The surface that the binder covers is a largely helical patch, edged by loops, on the methylphosphotriester-DNA–protein-cysteine S-methyltransferase of Bacillales. It presents a mixture of aromatic, aliphatic, polar and basic side chains to a minibinder of 91 residues. All structures and effects described here come from computation, and none has been measured in an experiment.

The target sequence, which may represent a single domain of the protein, is: MKMLGSVPTELEWQAIEDNNAKVDKEFVYAVTSTKICCRPSCPSKNPNKENVRIYRNVELAMEAGFRPCKRCKPGGIRLPDEIWTDQMNQYMDQNYTEHITLQFLADTFHGSPYHLQRVYKKAKGYSPTEYLQKVRINKAVELLQNTGLSVEEVGHQVGLHNTSYFITLFKSLVGTTPKQYKKTLEGR

The starting binder sequence is: GNYKGLSERELRAIERLDRRHHALAKAIHETGYVDNITEEELQAFLDFLREQAREYAKGYSPRAQRIMAENVEDLADFIRSLYQEALAARQ

In silico complex, binder last:
């Protein structure tokens, strides 16, 4: 199966022994005893040849259970910030009615709350809290347009159980209170 | 905020301040410091943190000062996010 990797050719092994950076873009090597994959030019000490498997790229080595070497960082970053932050947004899109905090997101996406927010905001330009607020208020607008629910009921249905907070947030994002917004719909 | 052109002394100073901000962020979160304060009190606290960072940065180049100012804004953004969670949860 492709998860086994290939035994190094003599040329590939020579490149590893020589720390030859000219082939860094052509393959990574994986060390079965440590479960680490590396660039051919990795400055770490040479592995035993019998423990080495070759993968075309870091993604294939990771799929086979190897983690990228922290020293030579084959393939760059571990998971692109845009990918896991999109996964967070997808989670919030699908679960906005639930109690979602920075602590919960940090636990789910493996980090501290402060670090998670810094990385997320750098990637997205806004915080997870701001995104969740936007999702909830957009859904509140839909409910006001399409139902006869009271302001309190709309807030509850979008996961905002503090009605005063909901009204304040709605006004800040929409420009009018939910009650006034509802009145504008009646005049259309 | 590019770190190129900073001295080793400046890089260390930026890192020390950032470690203090991580510790402060953790303490604020764990104690629930913002759970029961007003918007005015939050603003005063954030302004205090900004002034502290500015005073710390005075011995360094303009580029280092900009990086430290950007970093304290990350802390301020986090504290405000916690405040929003607290507002949402108030009864």
């Amino acid at each position: 199966m492709k998860m086994l990797g290939s035994v190094p050719t003599e040329l590939e092994w020579q490149a590893i022994e020589d720390n030859n950076a000219k082939v860094d873009k052509e393959f990574v090597y994986a060390v079965t005893s440590t479960k680490i994959c590396c660039r051919p030019s990795c400055p770490s000490k040479n592995p035993n040849k019998e423990n080495v498997r070759i993968y075309r790229n870091v993604e294939l080595a990771m799929e086979a259970g190897f983690r990228p070497c922290k020293r030579c960082k084959p393939g760059g970053i571990r998971l692109p910030d845009e990918i896991w932050t999109d996964q967070m947004n997808q989670y919030m899109d699908q679960n906005y009615t639930e109690h979602i905090t920075l602590q919960f997101l940090a636990d789910t996406f493996h980090g501290s709350p402060y670090h998670l927010q810094r990385v997320y905001k750098k990637a997205k330009g806004y915080s997870p809290t701001e995104y969740l607020q936007k999702v909830r208020i957009n859904k509140a607008v839909e409910l006001l347009q399409n139902t006869g629910l009271s302001v309190e009921e709309v807030g509850h249905q979008v996961g905002l159980h503090n009605t005063s907070y909901f009204i304040t947030l709605f006004k800040s994002l929409v420009g009018t209170t939910p009650k006034q917004y509802k009145k504008t719909l009646e005049g259309r | 905020g590019n770190y190129k052109g900073l001295s080793e002394r400046e890089l260390r100073a930026i890192e020390r301040l950032d470690r203090r901000h991580h510790a402060l962020a953790k303490a604020i979160h764990e104690t629930g410091y913002v759970d029961n304060i007003t918007e005015e009190e939050l603003q005063a606290f954030l302004d205090f943190l900004r002034e502290q960072a500015r005073e710390y940065a005075k011995g360094y180049s303009p580029r280092a000062q900009r990086i430290m100012a950007e970093n304290v804004e990350d802390l301020a953004d986090f504290i405000r996010s916690l405040y929003q969670e607290a507002l949402a949860a108030r009864q």

The binder meets the target mainly through helices 1 and 3. Each variant is built on the current lead, initially the starting design, and is compared with it.

The first variant carries A88→E, near the end of helix 3, where the alanine rests against Y165 of the target. In comparison to the starting design, this binder shows a large gain in predicted affinity. The glutamate keeps the contact with Y165, reaches target L160 and forms a salt bridge with target R136. The longer side chain probably helps in two ways, with its methylene groups covering nonpolar surface and its carboxylate pairing with a positive charge beyond the reach of alanine. This variant becomes the current lead.

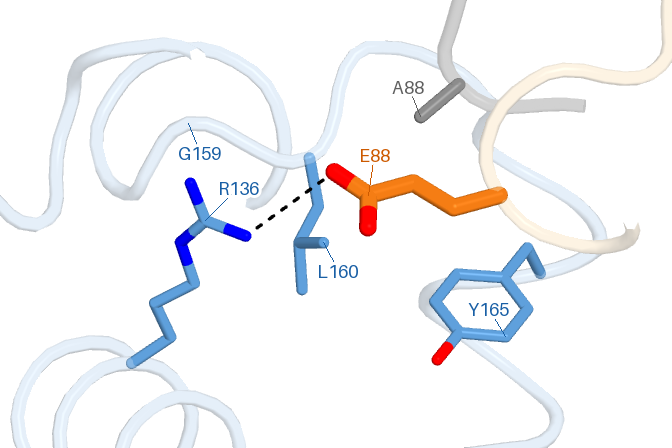
Binder mutation A88→E beside target R136, G159, L160 and Y165, with the old side chain in gray, the new one in orange and the target's residues in blue. Only one of the repeated predictions is pictured each time, with dashes for its possible hydrogen bonds; the text goes by what most predictions agree on, which may be fewer bonds.

The next variant combines R20→I in helix 1 with N71→D in helix 3. R20 has no persistent contact with the target, and N71 only grazes target Y114 and R118. Introduced together, the mutations are a predicted improvement for binding. I20 also stays clear of the target, whereas D71 forms a salt bridge with R118, joining the binder's D18 and D74 around that arginine. The added charge pair is the likelier explanation, although neither mutation is tested alone. Both are carried forward with E88 in the current lead.

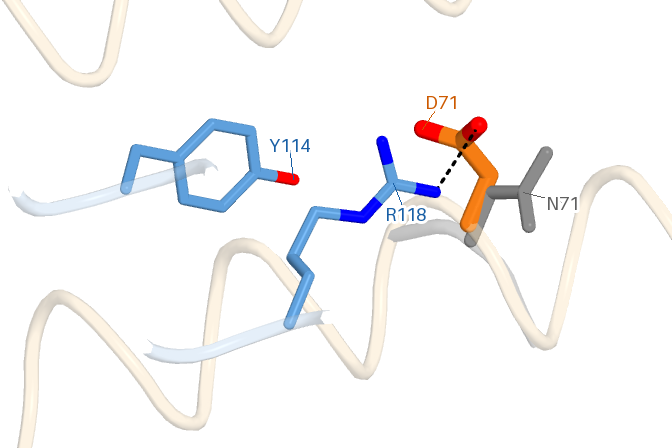
Binder mutation N71→D, with target Y114 and R118.

E88→A then removes the glutamate that pairs with target R136 and lies against L160 and Y165. The predicted affinity is roughly at parity with that of the current lead, which is retained. The alanine touches only Y165, and the binder shifts on the target. The lost contacts do not explain this result, given how much the opposite mutation gained earlier. The shifted pose or the presence of I20 and D71 may compensate, so the value of E88 appears to depend on its context.

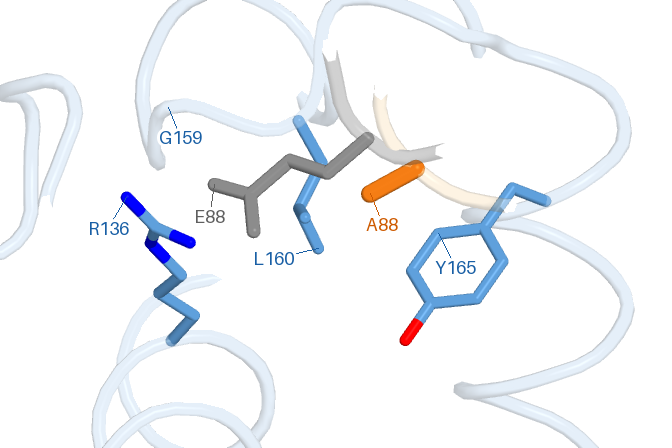
Binder mutation E88→A, with target R136, G159, L160 and Y165.

L82→F alters a helix 3 leucine that makes only glancing contact with target L102. Relative to the current lead, the binder carrying it shows a loss of predicted affinity and is set aside. The phenylalanine finds no lasting contact with the target. The interface offers little explanation, though a bulky ring could disturb the packing of the binder's own helices.

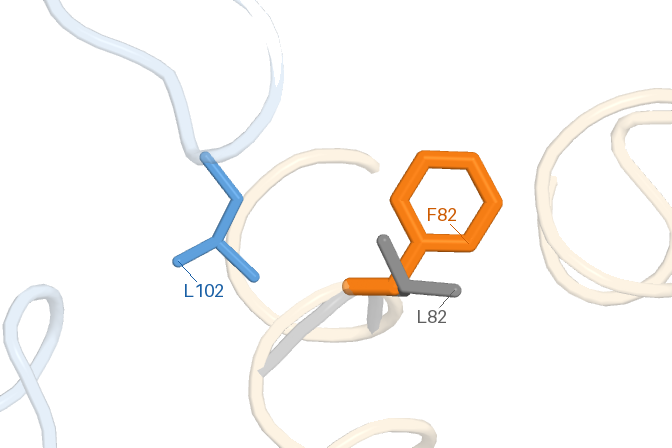
Binder mutation L82→F, with target L102.

Another variant pairs T31→S, at a helix 1 position with no regular target contact, with E88→A, which again removes the partner of target R136, L160 and Y165. The pair is an approximately neutral change for predicted binding, and the current lead stands. S31 remains off the interface and A88 keeps only Y165. This agrees with the result for E88→A alone and suggests that threonine and serine serve about equally at position 31.

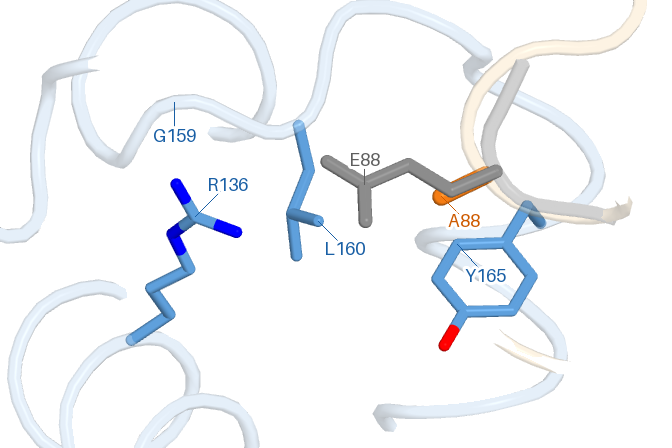
Binder mutation E88→A in the variant that also carries T31→S, with target R136, G159, L160 and Y165.

E85→R reverses the charge of a helix 3 residue that lies against target T101 and hydrogen bonds to the backbone of L102. The predicted result is a large loss of affinity, and the mutation is not kept. The arginine still touches T101, but its hydrogen bond goes to the backbone of target I100, and binder Q84 loses its bond to target Q133. A carboxylate can accept a hydrogen bond from a backbone amide, whereas the arginine side chain can only donate. Losing that anchor plausibly unsettles this stretch of the helix.

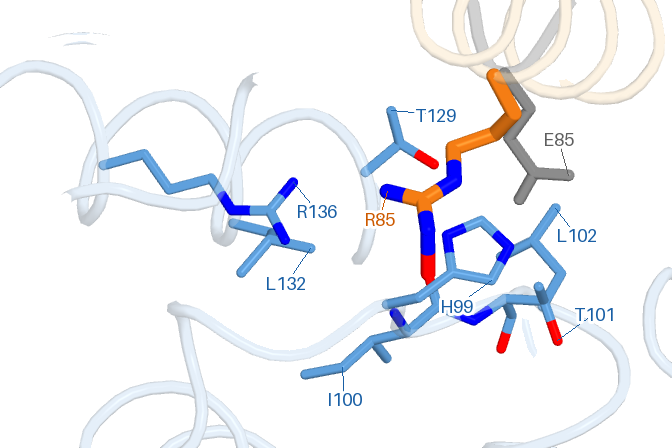
Binder mutation E85→R, with target H99, I100, T101, L102, T129, L132 and R136.

F78→L changes the helix 3 residue that nestles among target L102, P113, Y114 and Q117. Compared with the current lead, this binder shows a drop in computed affinity and is not adopted. Of those partners the leucine retains only Y114, which binder D74 now also touches. Leucine is hydrophobic, but it seems to lack the reach and broad face with which phenylalanine spans this site.

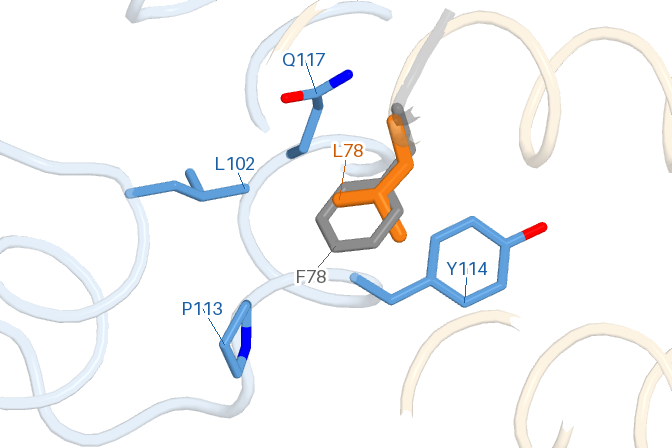
Binder mutation F78→L, with target L102, P113, Y114 and Q117.

At the binder's C-terminus, Q91→L replaces a glutamine that just brushes target N162. This mutation is predicted to be essentially neutral for binding, leaving the current lead in place. The leucine makes no sustained contact with the target. A terminal residue is often mobile and exposed, so there is probably little here for the exchange to disrupt.

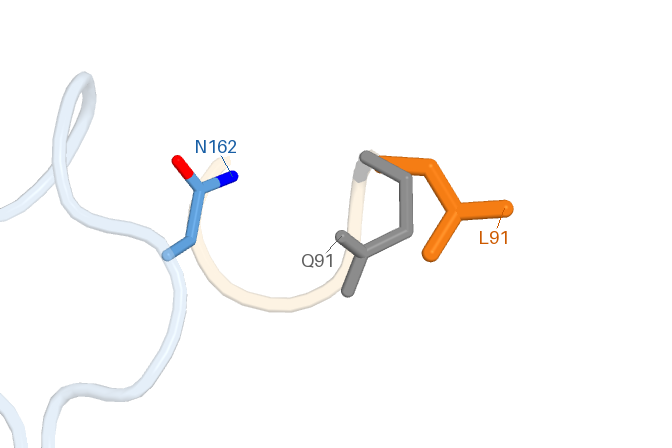
Binder mutation Q91→L, with target N162.

Q84→T shortens a helix 3 side chain that hydrogen bonds to target Q133 and Y165. The variant is close to parity in predicted affinity and does not displace the current lead. The threonine gives up those bonds and instead sits against target T129. The new packing may offset the loss, or the bonds may be worth little, as is common where water can supply equivalent partners.

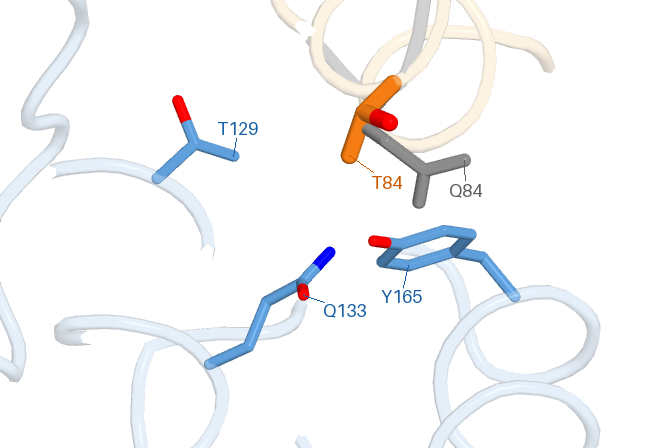
Binder mutation Q84→T, with target T129, Q133 and Y165.

A25→L and F78→D are next introduced together. A25 in helix 1 lies against target Y114, while F78 contacts the same tyrosine along with L102, P113 and Q117. In comparison to the current lead, the double mutant shows a severe loss of predicted affinity and is discarded. It cannot be placed on the target with confidence, so no new contacts can be assigned. A charge in the largely nonpolar site of F78 is likely to be costly, and leucine may crowd Y114, but the two effects cannot be separated.

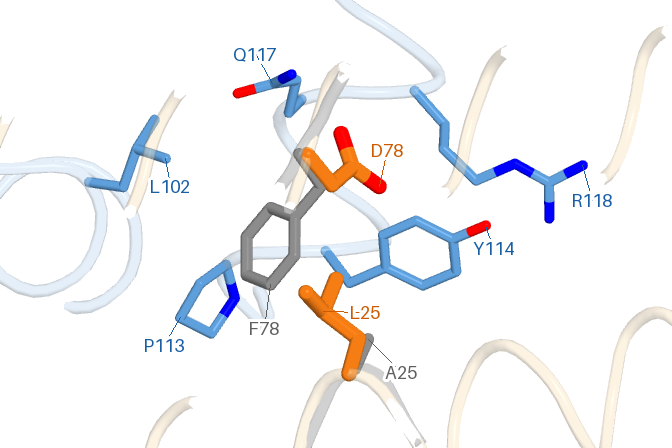
Binder mutations F78→D and A25→L, with the variant laid onto the earlier design's pose beside target L102, P113, Y114, Q117 and R118.

A further variant combines A25→R, at the alanine facing target Y114, with Q91→F, at the terminal glutamine that skims N162. Together they are a major setback for predicted binding, and neither is retained. R25 still touches Y114, F91 meets target H161, and binder D74 gains contact with Y114. Along helix 1, however, D18 loses its salt bridge to target R118, H22 leaves Y114 and H29 leaves P113. This pattern suggests that the long arginine pushes helix 1 away from the target, although a contribution from F91 cannot be excluded.

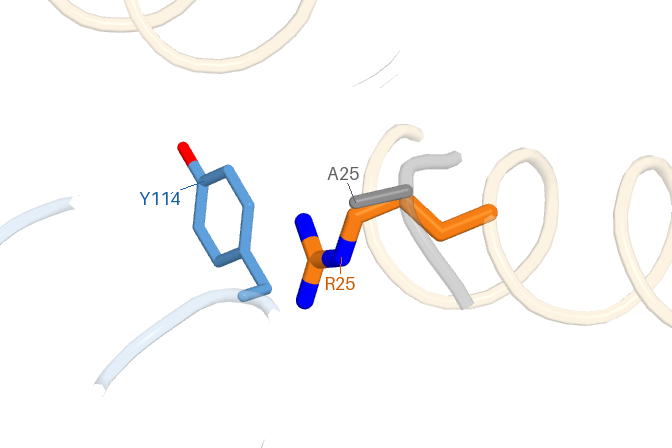
Binder mutation A25→R, with target Y114.

H22→R changes a histidine about one helical turn from A25 that also leans on target Y114. Predicted affinity stays near parity, and the current lead is unchanged. The arginine maintains the contact with Y114. Both side chains end in a flat group able to lie against an aromatic ring, which may be why either is accommodated.

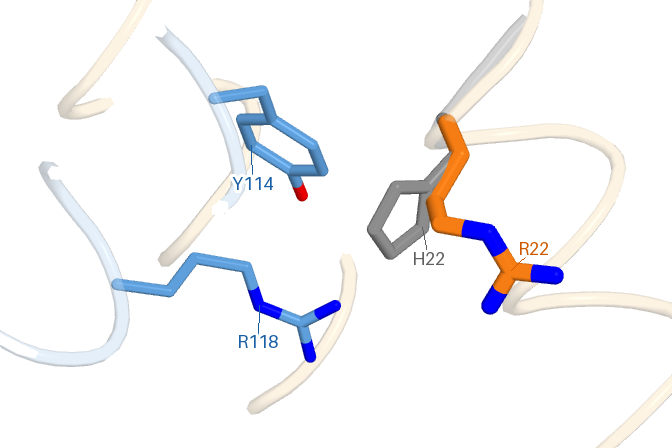
Binder mutation H22→R, with target Y114 and R118.

G1→Y and E88→F place aromatic residues at opposite ends of the binder. G1 has only a marginal contact with target K122, whereas E88 engages R136, L160 and Y165. Against the current lead, this binder shows a decline in modelled affinity and is not carried forward. Y1 has no stable target contact, and F88 lies against target H99, L160 and Y165 without the salt bridge. The pose shifts, breaking the hydrogen bonds from binder Q84 to Y165 and from the backbone of binder L87 to N162. Since alanine is tolerated at position 88, displacement by the ring is a more plausible cause than the missing charge alone, though Y1 may also play a part.

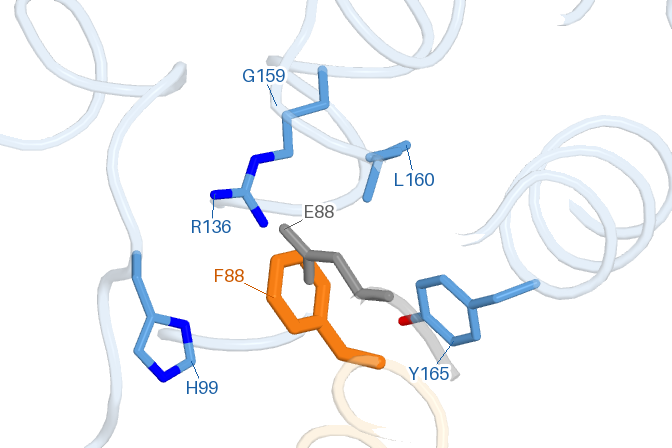
Binder mutation E88→F, with target H99, R136, G159, L160 and Y165.

A25→L is also combined with E85→L. The original alanine contacts target Y114, and the glutamate touches T101 while bonding to the backbone of L102. Introduced into the current lead, the pair is a large setback for predicted binding and is dropped. L25 stays against Y114 and L85 meets T101 and L102, but the backbone hydrogen bond is gone. Binder H29 also loses target P113, and binder Q84 loses Q133. These changes echo those seen with arginine at each position, so both crowding at 25 and the absence of an acceptor at 85 may contribute.

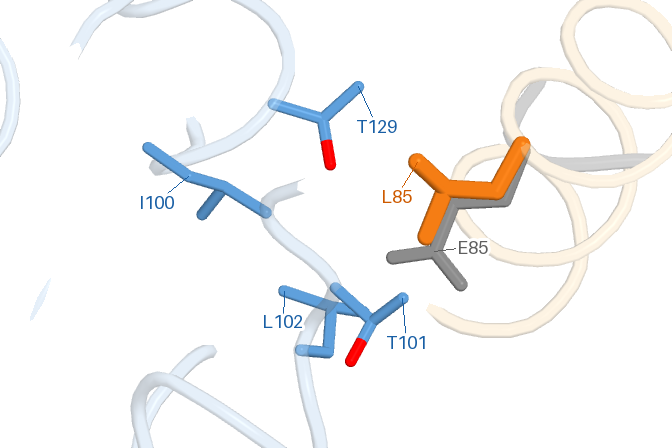
Binder mutation E85→L, with target I100, T101, L102 and T129.

H29→Y and E88→D alter, respectively, a helix 1 histidine resting on target P113 and the glutamate that reaches R136, L160 and Y165. The outcome is a predicted loss of affinity, so the current lead is kept. Y29 leaves P113 and makes only slight contact with target Q103. D88 retains Y165 alone, apparently being too short to reach R136 despite its charge. Alanine at 88 gives up the same contacts with little effect, which casts suspicion on Y29, but an unpaired aspartate could carry a cost of its own.

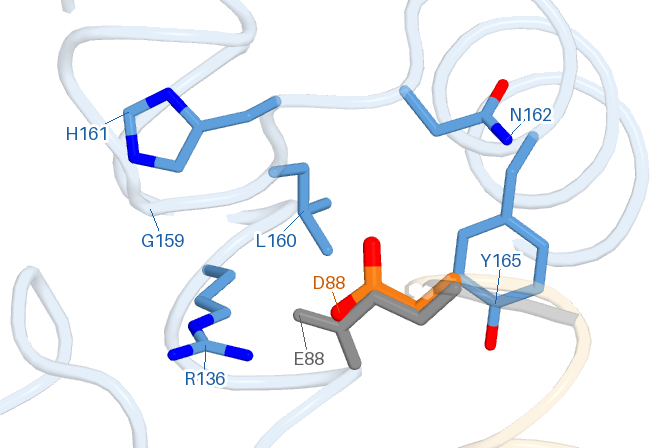
Binder mutation E88→D, with the old binder laid onto the new pose beside target R136, G159, L160, H161, N162 and Y165.

F78→H substitutes a smaller, polar ring for the phenylalanine that contacts target L102, P113, Y114 and Q117. In comparison to the current lead, the binder carrying it shows a loss of predicted affinity and is not taken further. The histidine preserves the packing with P113, Y114 and Q117 and adds a hydrogen bond to Q117, but it no longer reaches L102. Leucine also misses L102, which suggests that full nonpolar coverage of this site matters more than an extra polar bond.

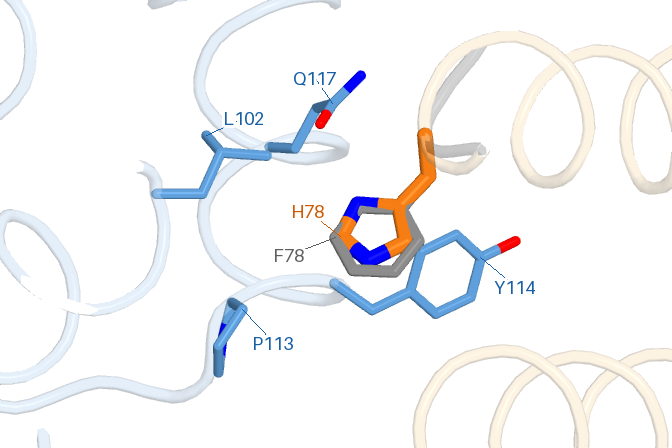
Binder mutation F78→H, with target L102, P113, Y114 and Q117.

The best design overall therefore carries R20→I, N71→D and A88→E. Its predicted affinity is far higher than that of the starting design, and its interface is modelled with confidence.

Its sequence is: GNYKGLSERELRAIERLDRIHHALAKAIHETGYVDNITEEELQAFLDFLREQAREYAKGYSPRAQRIMAEDVEDLADFIRSLYQEALEARQ

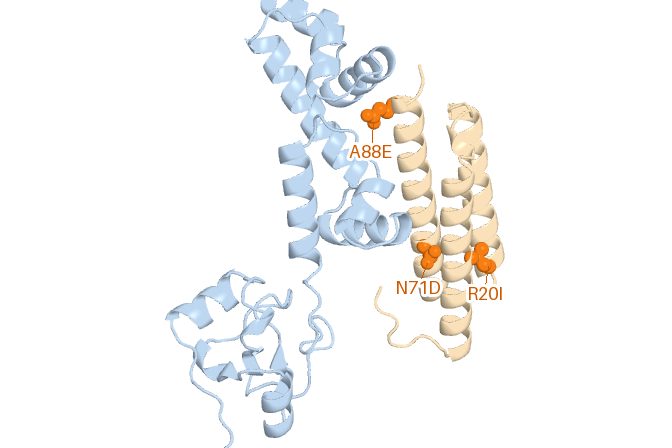
The whole final complex, with the target in pale blue, the binder in pale orange and the side chains that differ from the start as orange spheres.

Taken together, the predictions favor a binder that puts a large, nonpolar aromatic ring at position 78, spanning target L102, P113, Y114 and Q117. They favor keeping helix 1 close to Y114 and P113, with alanine at 25, histidine at 29 and either histidine or arginine at 22, although the evidence for 25 and 29 comes only from paired mutations. Position 85 appears to need a hydrogen bond acceptor, here glutamate, for the backbone of target L102.

Around this core, the modelled interface matches the target's basic residues with acids: binder D18, D71 and D74 with R118, D77 with K121, and E88 with R136. Of these, D18, D74 and D77 are never varied, and the predicted benefit of E88 is large in the starting design but not evident once I20 and D71 are present. Positions 31, 84 and 91 tolerate serine, threonine and leucine, respectively. The predictions argue against smaller or polar residues at 78, arginine at 85 and phenylalanine at 82 and, less directly, against bulk at 25, leucine at 85, tyrosine at 29 and an aromatic ring or aspartate at 88.